# Fitting a helical minibinder to a Dendrobium protein

A surface that mixes aromatic and aliphatic side chains with arginines, lysines and glutamates poses a chemical problem: covering its oily parts can also strip water from its charges. The target here, a reverse transcriptase zinc-binding domain-containing protein from Dendrobium, presented such a surface to a 68-residue minibinder. All structures and binding outcomes below were computed, and none was measured experimentally.

Target sequence: MAILDKLKSAEALAWRGISIENPKCHFCQEKHESTRHLFFECDYSYNTLIRLIPALQNFLLRPNVSQALDFIGGLPGENRKRPLNLLLFNAIIYHLWRERNNRRFKATAKCSITLAVEIAKEVRLKMSNWKYKENSMFSC

Starting binder: SMVDLFREDMELFKREDQEEYEELLARVRAAGSDAELAKAEAEVLEVLEEMKAYEAIHERIMRRIEKL

Structure prediction before any mutation:
């Protein structure tokens, strides 16, 4: 069935993503795209990640989304920091994907610092709204 | 709960993706030549496949968050 074939192709792209076409990374133009490079290994992506979640500097050996989530979920700290770090990670993954698409389709480009600042602002608002529902205190 | 917070994020990101998709559809409707139409249609198909690819990543993230 054509819809199921498209869904299988989308899942293959998500896992190994971009290797079918194998273009150069839209951030660095030096390495071929892969999910690992796009989210973790490119200097652009790495700098975005560690600027927002510095503890990820200790996560070097197994760069995939599931293992990054396990690492972040296991970090020591207060319960409120765990939701913040997980929200930051989720937002980083989305915005790296969106920025890659923007460069590919819209001829626009943000630097890593600008992207990180925008992500931090977005997540701060989400945490503020969540804490407002629970209590009046901000976290971050 | 934390799961509910992440579901709200998923819905927000889906809405932002839908807005991008609708902008591309507007280019298809505005195409004035066969060449412009073919280019716009190819871009819509590529964006649709990228949106589906990202949705698979999001589902994996949600499954992991639900286990935490």

Each step made replacements in the template, meaning the best binder up to that point. The starting binder could not be placed reliably on the target.

## Step 1: Tyr54 to Met

The prediction was that Tyr54 to Met left binding about unchanged. The methionine, on binder helix 2, lay against target Phe39, Ile93, Tyr94 and Trp97. These neighbours suited a nonpolar side chain, but the tyrosine had no dependable contacts for comparison. The template stayed as it was.

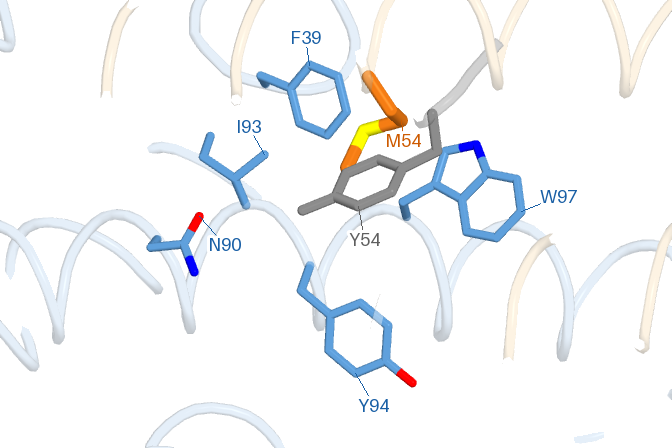
Tyr54 to Met, with the old side chain gray, the new one orange, and target residues including Phe39, Tyr94 and Trp97 blue. In every panel, a dashed line is a polar contact in that particular model; the text goes by what most predictions agree on, which may be fewer bonds.

## Step 2: Leu5 to Glu, Asp9 to Asn, Lys52 to Gln

Relative to the template, Leu5 to Glu, Asp9 to Asn and Lys52 to Gln made the predicted interaction weaker. Neither design had a trustworthy placement, so contacts could not explain the loss. All were discarded.

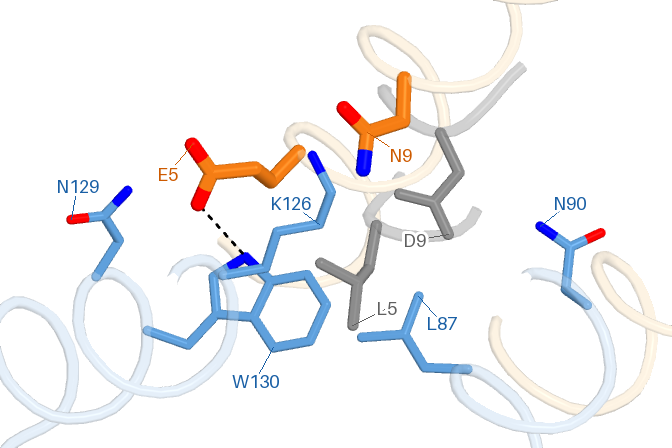
Asp9 to Asn and Leu5 to Glu, with target Leu87, Lys126 and Trp130.

## Step 3: Phe6 to Asn, Glu20 to Asn, Glu46 to Gly

Modeling suggested that, with Phe6 to Asn, Glu20 to Asn and Glu46 to Gly, affinity stayed about the same. On binder helix 1, Asn6 hydrogen-bonded to target Asn90 and Asn20 touched target Phe105, while Gly46 on helix 2 found no lasting partner. The template was kept.

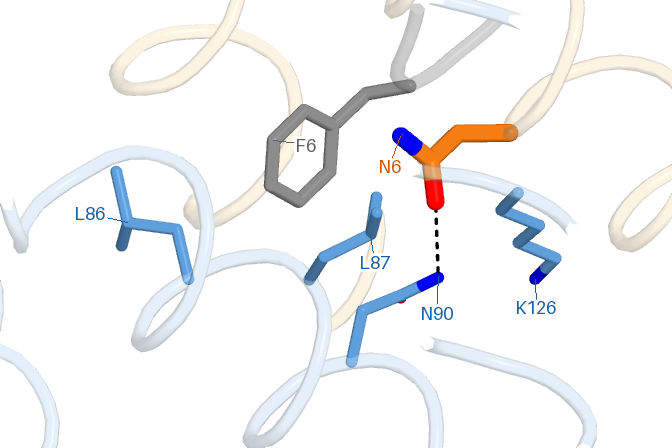
Phe6 to Asn, with target Leu86, Leu87 and Asn90.

## Step 4: Glu8 to Asp, Phe13 to Gln, Arg64 to Met

Glu8 to Asp, Phe13 to Gln and Arg64 to Met were predicted to strengthen binding, and entered the template. The binder now had a defined placement, with Gln13 on helix 1 against target Tyr94 and Met64 on helix 2 against target Leu69 and Leu86. Binder Asp8 made no persistent contact. Methionine plausibly suited those leucines better than a charged arginine, though its contribution was not isolated.

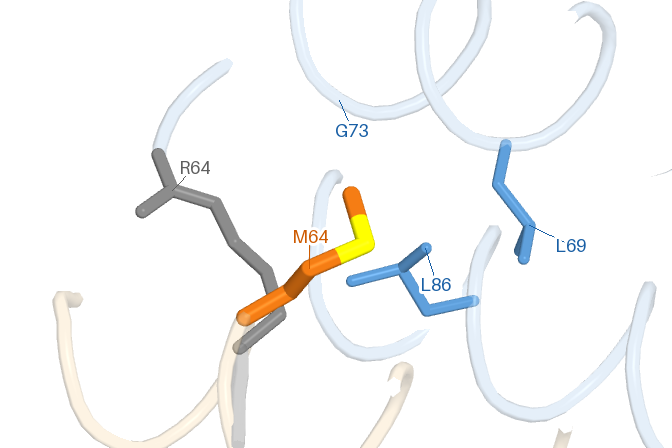
Arg64 to Met, with the old binder laid onto the new pose beside target Leu69, Gly73 and Leu86.

## Step 5: Glu20 to Leu, His58 to Ser

Compared with the template, Glu20 to Leu and His58 to Ser made the modelled interaction stronger, and both were kept. Binder Glu20 had hydrogen-bonded to target Asn101, whereas leucine rested against that residue and target Trp97. Binder His58 had only grazed target Asn90, but serine hydrogen-bonded to it, and nearby binder Ile61 reached target Leu86. Added nonpolar burial, a better-fitting polar group, or both may have helped.

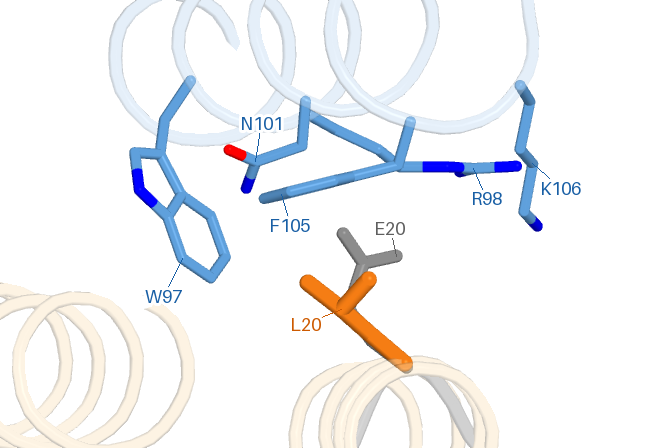
Glu20 to Leu, with target Trp97, Asn101 and Phe105.

## Step 6: Arg27 to Glu, Glu50 to Asn, Leu68 to Met

Modeling suggested that the binder lost affinity with Arg27 to Glu, Glu50 to Asn and Leu68 to Met, so they were dropped. Binder Glu27 formed a salt bridge to target Arg104, and Met68 kept leucine's partners. Binder Asn50 hydrogen-bonded to target Thr35 but lacked glutamate's bonds to target Trp97 and Arg100. The binder also moved, and its Gln13 and Asp17 lost their hydrogen bonds to target Tyr94, perhaps outweighing the gains.

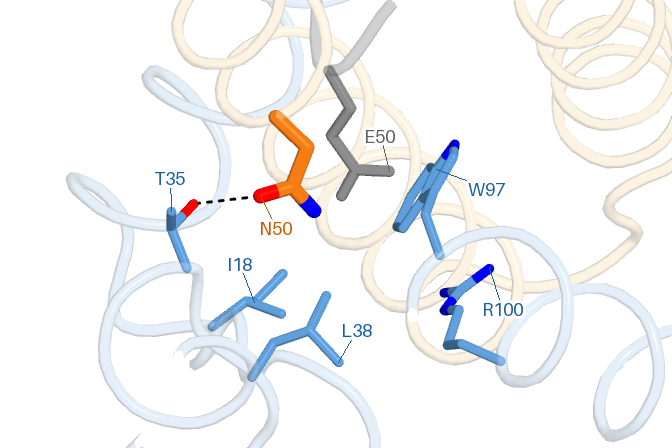
Glu50 to Asn, with target Thr35, Trp97 and Arg100.

## Step 7: Leu24 to Val, Tyr54 to Trp

The prediction was that Leu24 to Val and Tyr54 to Trp weakened binding, and neither was kept. Binder position 24 still touched target Phe105. Position 54 exchanged target Ile93 and Trp97 for Tyr94 as the binder shifted, suggesting that the bulkier indole fitted poorly, although the shorter valine could also have contributed.

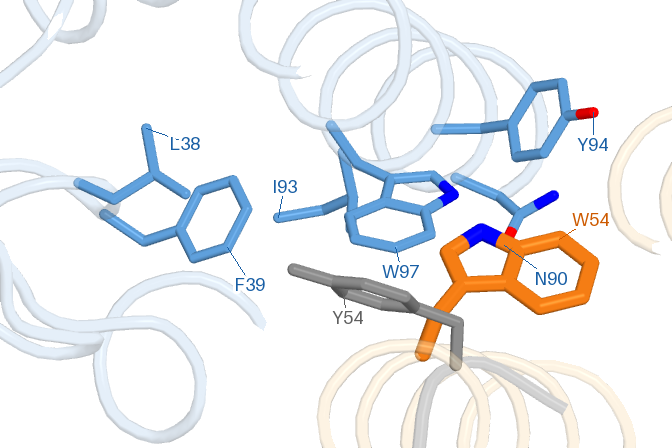
Tyr54 to Trp, with target Ile93, Tyr94 and Trp97.

## Step 8: Leu5 to Val

Relative to the template, Leu5 to Val made the computed interaction stronger, and it was carried forward. Both side chains, near the start of binder helix 1, lay against target Trp130. The gain belonged to this replacement alone, but the unchanged partner did not explain it. The more compact valine may have sat more comfortably beside the ring.

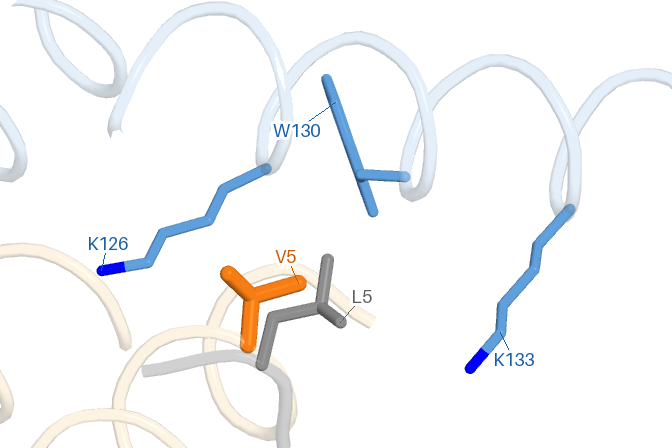
Leu5 to Val, with target Lys126, Trp130 and Lys133.

## Step 9: Met2 to Ile, Ile57 to Arg

Modeling suggested a large loss of affinity upon Met2 to Ile and Ile57 to Arg, and the template stood. Binder Met2 had spanned target Pro83, Met127 and Trp130, while the branched isoleucine reached only the tryptophan. Binder Arg57 brought a charged side chain against nonpolar target Val65. The binder shifted, and its Asp17, Leu20 and Val47 came away from target Trp97, a plausible further cost.

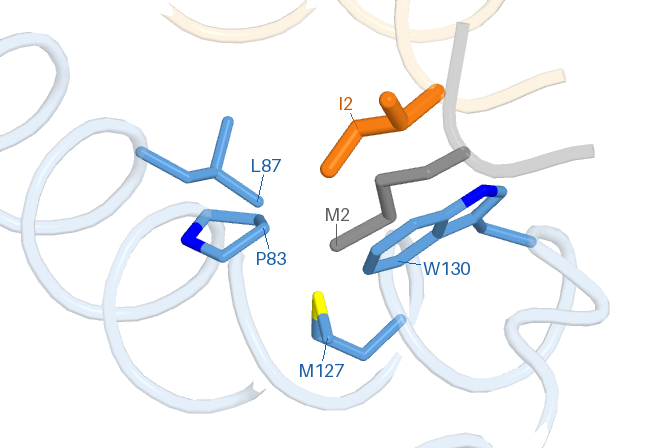
Met2 to Ile, with target Pro83, Met127 and Trp130.

## Step 10: Glu46 to Asp, Leu68 to Met

Glu46 to Asp and Leu68 to Met were predicted to weaken binding and were set aside. The shorter aspartate kept the salt bridge to target Arg104 but lost that to Arg100, while the terminal methionine still met target Arg82 and Pro83. Binder Glu50 now approached the like charge of target Glu33, and binder Leu20 and Val47 left target Trp97. These indirect changes may have mattered.

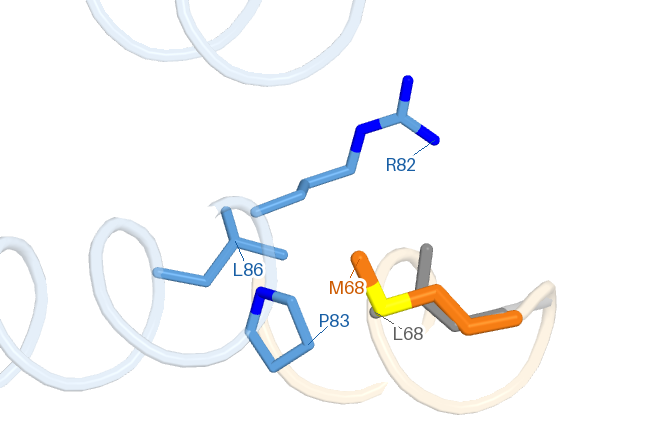
Leu68 to Met, with target Arg82, Pro83 and Leu86.

## Step 11: Phe6 to Glu, Ile65 to Met

Against the template, Phe6 to Glu and Ile65 to Met made the predicted interaction far weaker, and both were rejected. Binder Phe6 had covered target Leu87 and Asn90, whereas glutamate held no stable contact. Binder Met65 kept target Leu86 and added Leu87. Trading a buried ring for a water-seeking carboxylate therefore seemed the likelier cause, though it was not tested alone.

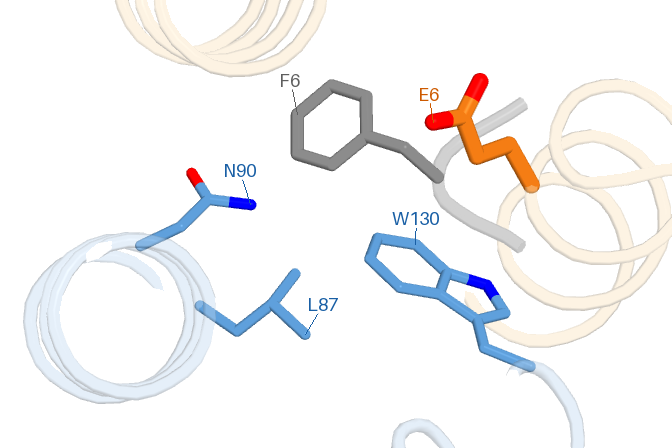
Phe6 to Glu, with target Leu87, Asn90 and Trp130.

## Step 12: Gln13 to Glu, Asp17 to Glu, Met64 to Ala

Modeling suggested that affinity fell sharply with Gln13 to Glu, Asp17 to Glu and Met64 to Ala, so none was kept. Binder positions 13 and 17 lost their hydrogen bonds to target Tyr94, although Glu13 found target Asn90. The small Ala64 still touched target Leu86 but no longer reached Leu69. The binder shifted, and losses on either helix could have been responsible.

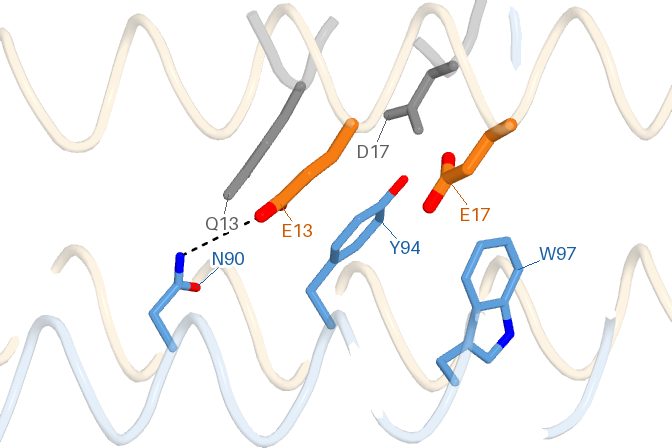
Gln13 to Glu and Asp17 to Glu, with target Asn90, Tyr94 and Trp97.

## Step 13: Glu46 to Lys, Glu50 to Ile

The prediction was that Glu46 to Lys and Glu50 to Ile left binding about unchanged, and the template remained. The glutamates' salt bridges to the target arginines disappeared, but so did binder position 46's repulsion from target Glu33. Lysine hydrogen-bonded to target Asn22 and the Glu33 backbone, and isoleucine stayed against target Trp97. As the binder moved, its Glu43 paired with target Arg100. Gains and losses apparently balanced.

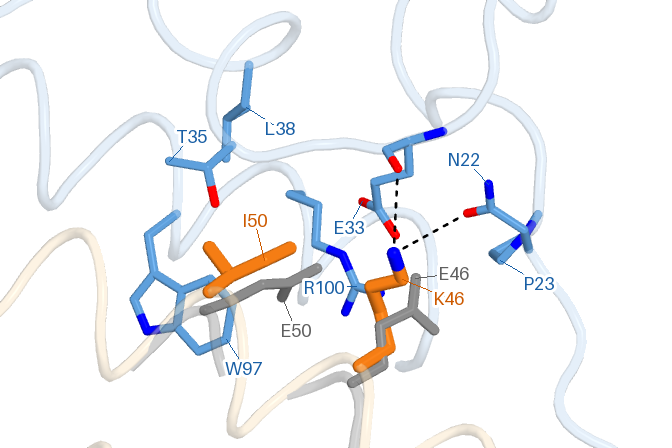
Glu46 to Lys and Glu50 to Ile, with the old binder laid onto the new pose beside target Asn22, Glu33, Trp97 and Arg100.

## Step 14: Asp17 to Ile, Glu23 to Lys, Leu45 to Gln

Relative to the template, Asp17 to Ile, Glu23 to Lys and Leu45 to Gln made the modelled interaction much weaker, and they were discarded. Isoleucine kept contact with target Trp97 but could not supply aspartate's hydrogen bond to target Tyr94. Reversing the charge at binder position 23 removed a salt bridge to target Lys106, while binder Gln45 merely brushed target Leu7. Either polar loss could have hurt, as could the departure of binder Val47 from target Trp97 and Phe105.

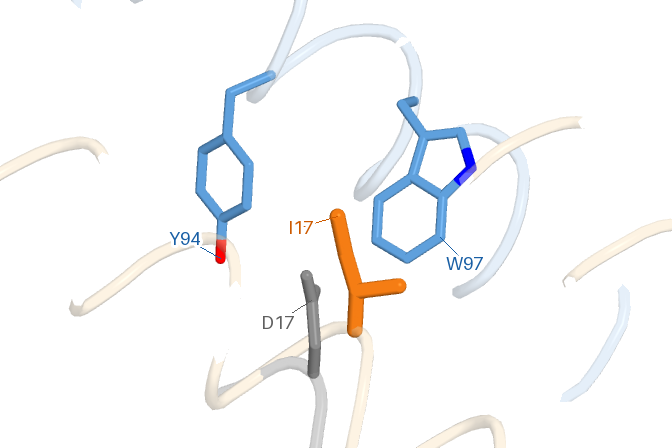
Asp17 to Ile, with target Tyr94 and Trp97.

## Step 15: Asp9 to Met, Glu46 to Gln, Tyr54 to Leu

Modeling suggested that the binder gained affinity with Asp9 to Met, Glu46 to Gln and Tyr54 to Leu, which all joined the template. Binder Asp9 had paired with target Lys126 but sat near target Glu122. Methionine instead nestled among target Leu87, Ala91, Val123 and Lys126. Neutral binder Gln46 hydrogen-bonded to target Arg104 without repelling target Glu33, and binder Leu54 kept target Trp97 while leaving Tyr94. Less repulsion and more burial probably repaid the lost salt bridges.

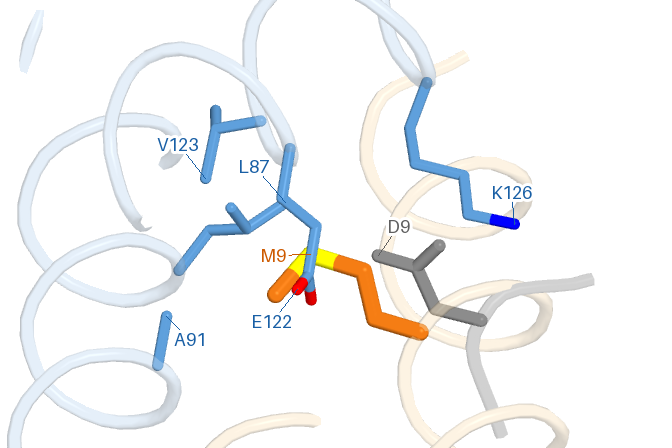
Asp9 to Met, with target Leu87, Ala91, Glu122, Val123 and Lys126.

## Step 16: Val5 to Leu, Met9 to Asp, Leu54 to Tyr

Val5 to Leu, Met9 to Asp and Leu54 to Tyr were predicted to weaken binding, so these reversions were dropped. Binder Val5 had touched target Leu87, Lys126, Met127 and Trp130, but leucine met only the lysine. Binder Asp9 regained its salt bridge at the expense of methionine's nonpolar contacts, while binder Tyr54 added target Ile93. This was consistent with close packing early in helix 1 being valuable.

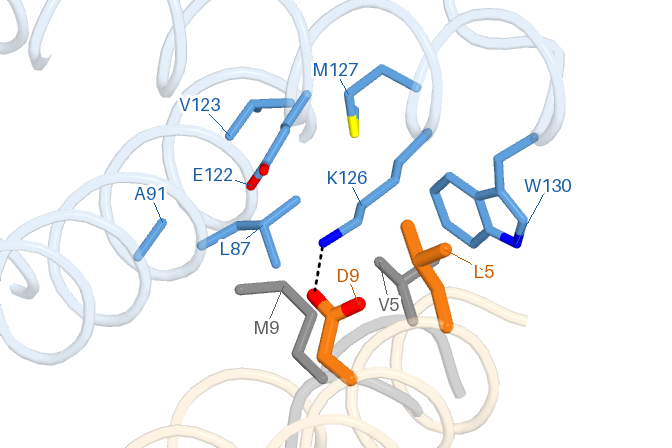
Met9 to Asp and Val5 to Leu, with target Leu87, Lys126 and Trp130.

## Step 17: Gln13 to Leu, Gln18 to Arg, Leu24 to Met

Compared with the template, Gln13 to Leu, Gln18 to Arg and Leu24 to Met made the computed interaction weaker, and none was retained. Binder Leu13 still lay on target Tyr94, but the backbone hydrogen bond there gave way to one with target Arg98. Binder position 18 remained without a stable partner, and position 24 stayed on target Phe105. Losing the glutamine amide was a possible cause, but the contacts were inconclusive.

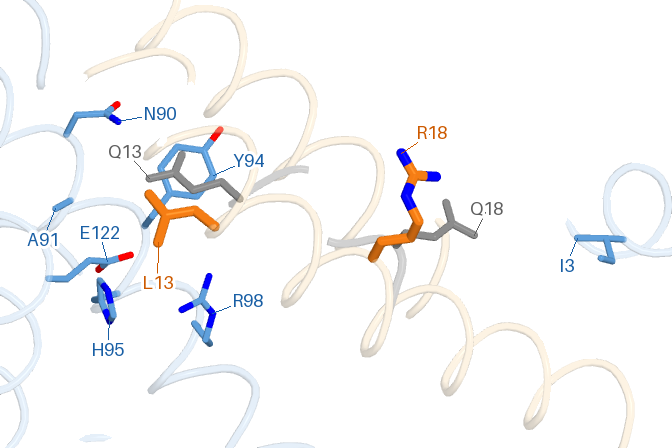
Gln13 to Leu and Gln18 to Arg, with target Asn90, Tyr94 and Arg98.

## Step 18: Glu16 to Gln, Lys67 to Arg

Modeling suggested that the binder gained affinity upon Glu16 to Gln and Lys67 to Arg, and both were adopted. Binder Glu16 had touched target Arg98 with a backbone hydrogen bond. Glutamine also hydrogen-bonded to that arginine and added packing against target Tyr94, which may have helped. Binder position 67 had no lasting contact either way. Elsewhere, binder Asp8 left target Trp130 and formed a salt bridge to target Lys126.

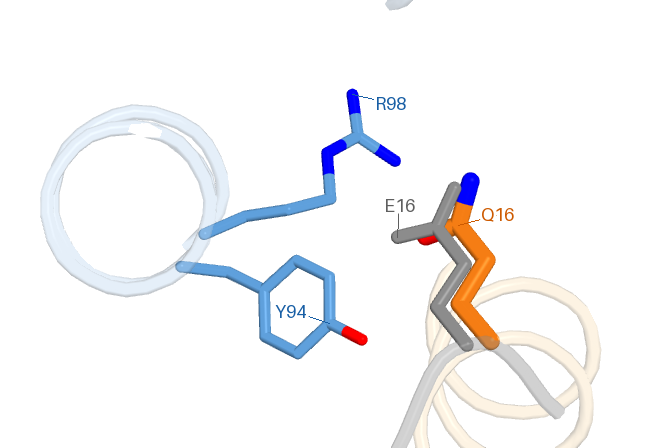
Glu16 to Gln, with target Tyr94 and Arg98.

## What the predictions favored

The design from step 18 was the best overall, with a confidently modelled interface and far better predicted binding than the start.

Final binder: SMVDVFRDMMELQKRQDQELYEELLARVRAAGSDAELAKAEAEVLQVLEEMKALEAISERIMRMIERL

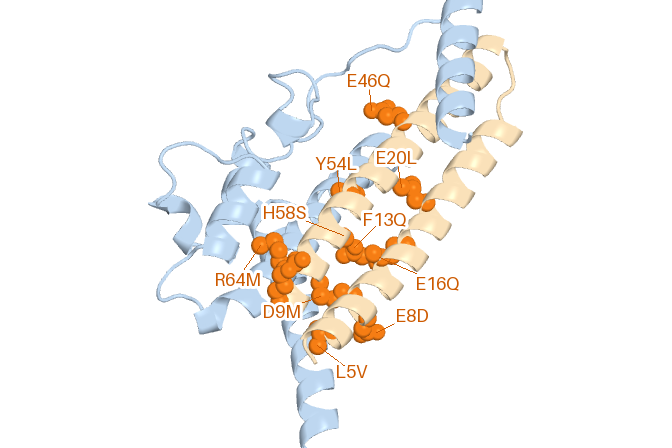
The whole final complex, with the target pale blue, the binder pale orange and side chains that differ from the start as orange spheres.

The predictions favored nonpolar side chains of fitting size along both binder helices. Flexible Met2 and Met9, compact Val5 and aromatic Phe6 surrounded target Leu87. Binder Leu20, Leu24, Val47, Met51 and Leu54 together covered target Trp97 and Phe105, while binder Ile61, Met64 and Ile65 covered the patch at target Leu69 and Leu86. Only Val5's benefit was isolated, and the other preferences were inferred from grouped replacements and contacts.

Between these patches, the predictions favored polar groups with partners: binder Gln13, Gln16 and Asp17 around target Tyr94 and Arg98, a small Ser58 facing target Asn90, and an acidic Glu23 facing target Lys106. A neutral amide suited binder position 46, between opposite target charges. The changes to avoid, each seen within a losing group, were charge at binder positions 6, 9 or 57, extra bulk at 5 or 54, shorter side chains at 2 or 64, and replacements that broke the hydrogen bonds from positions 13 and 17 to target Tyr94.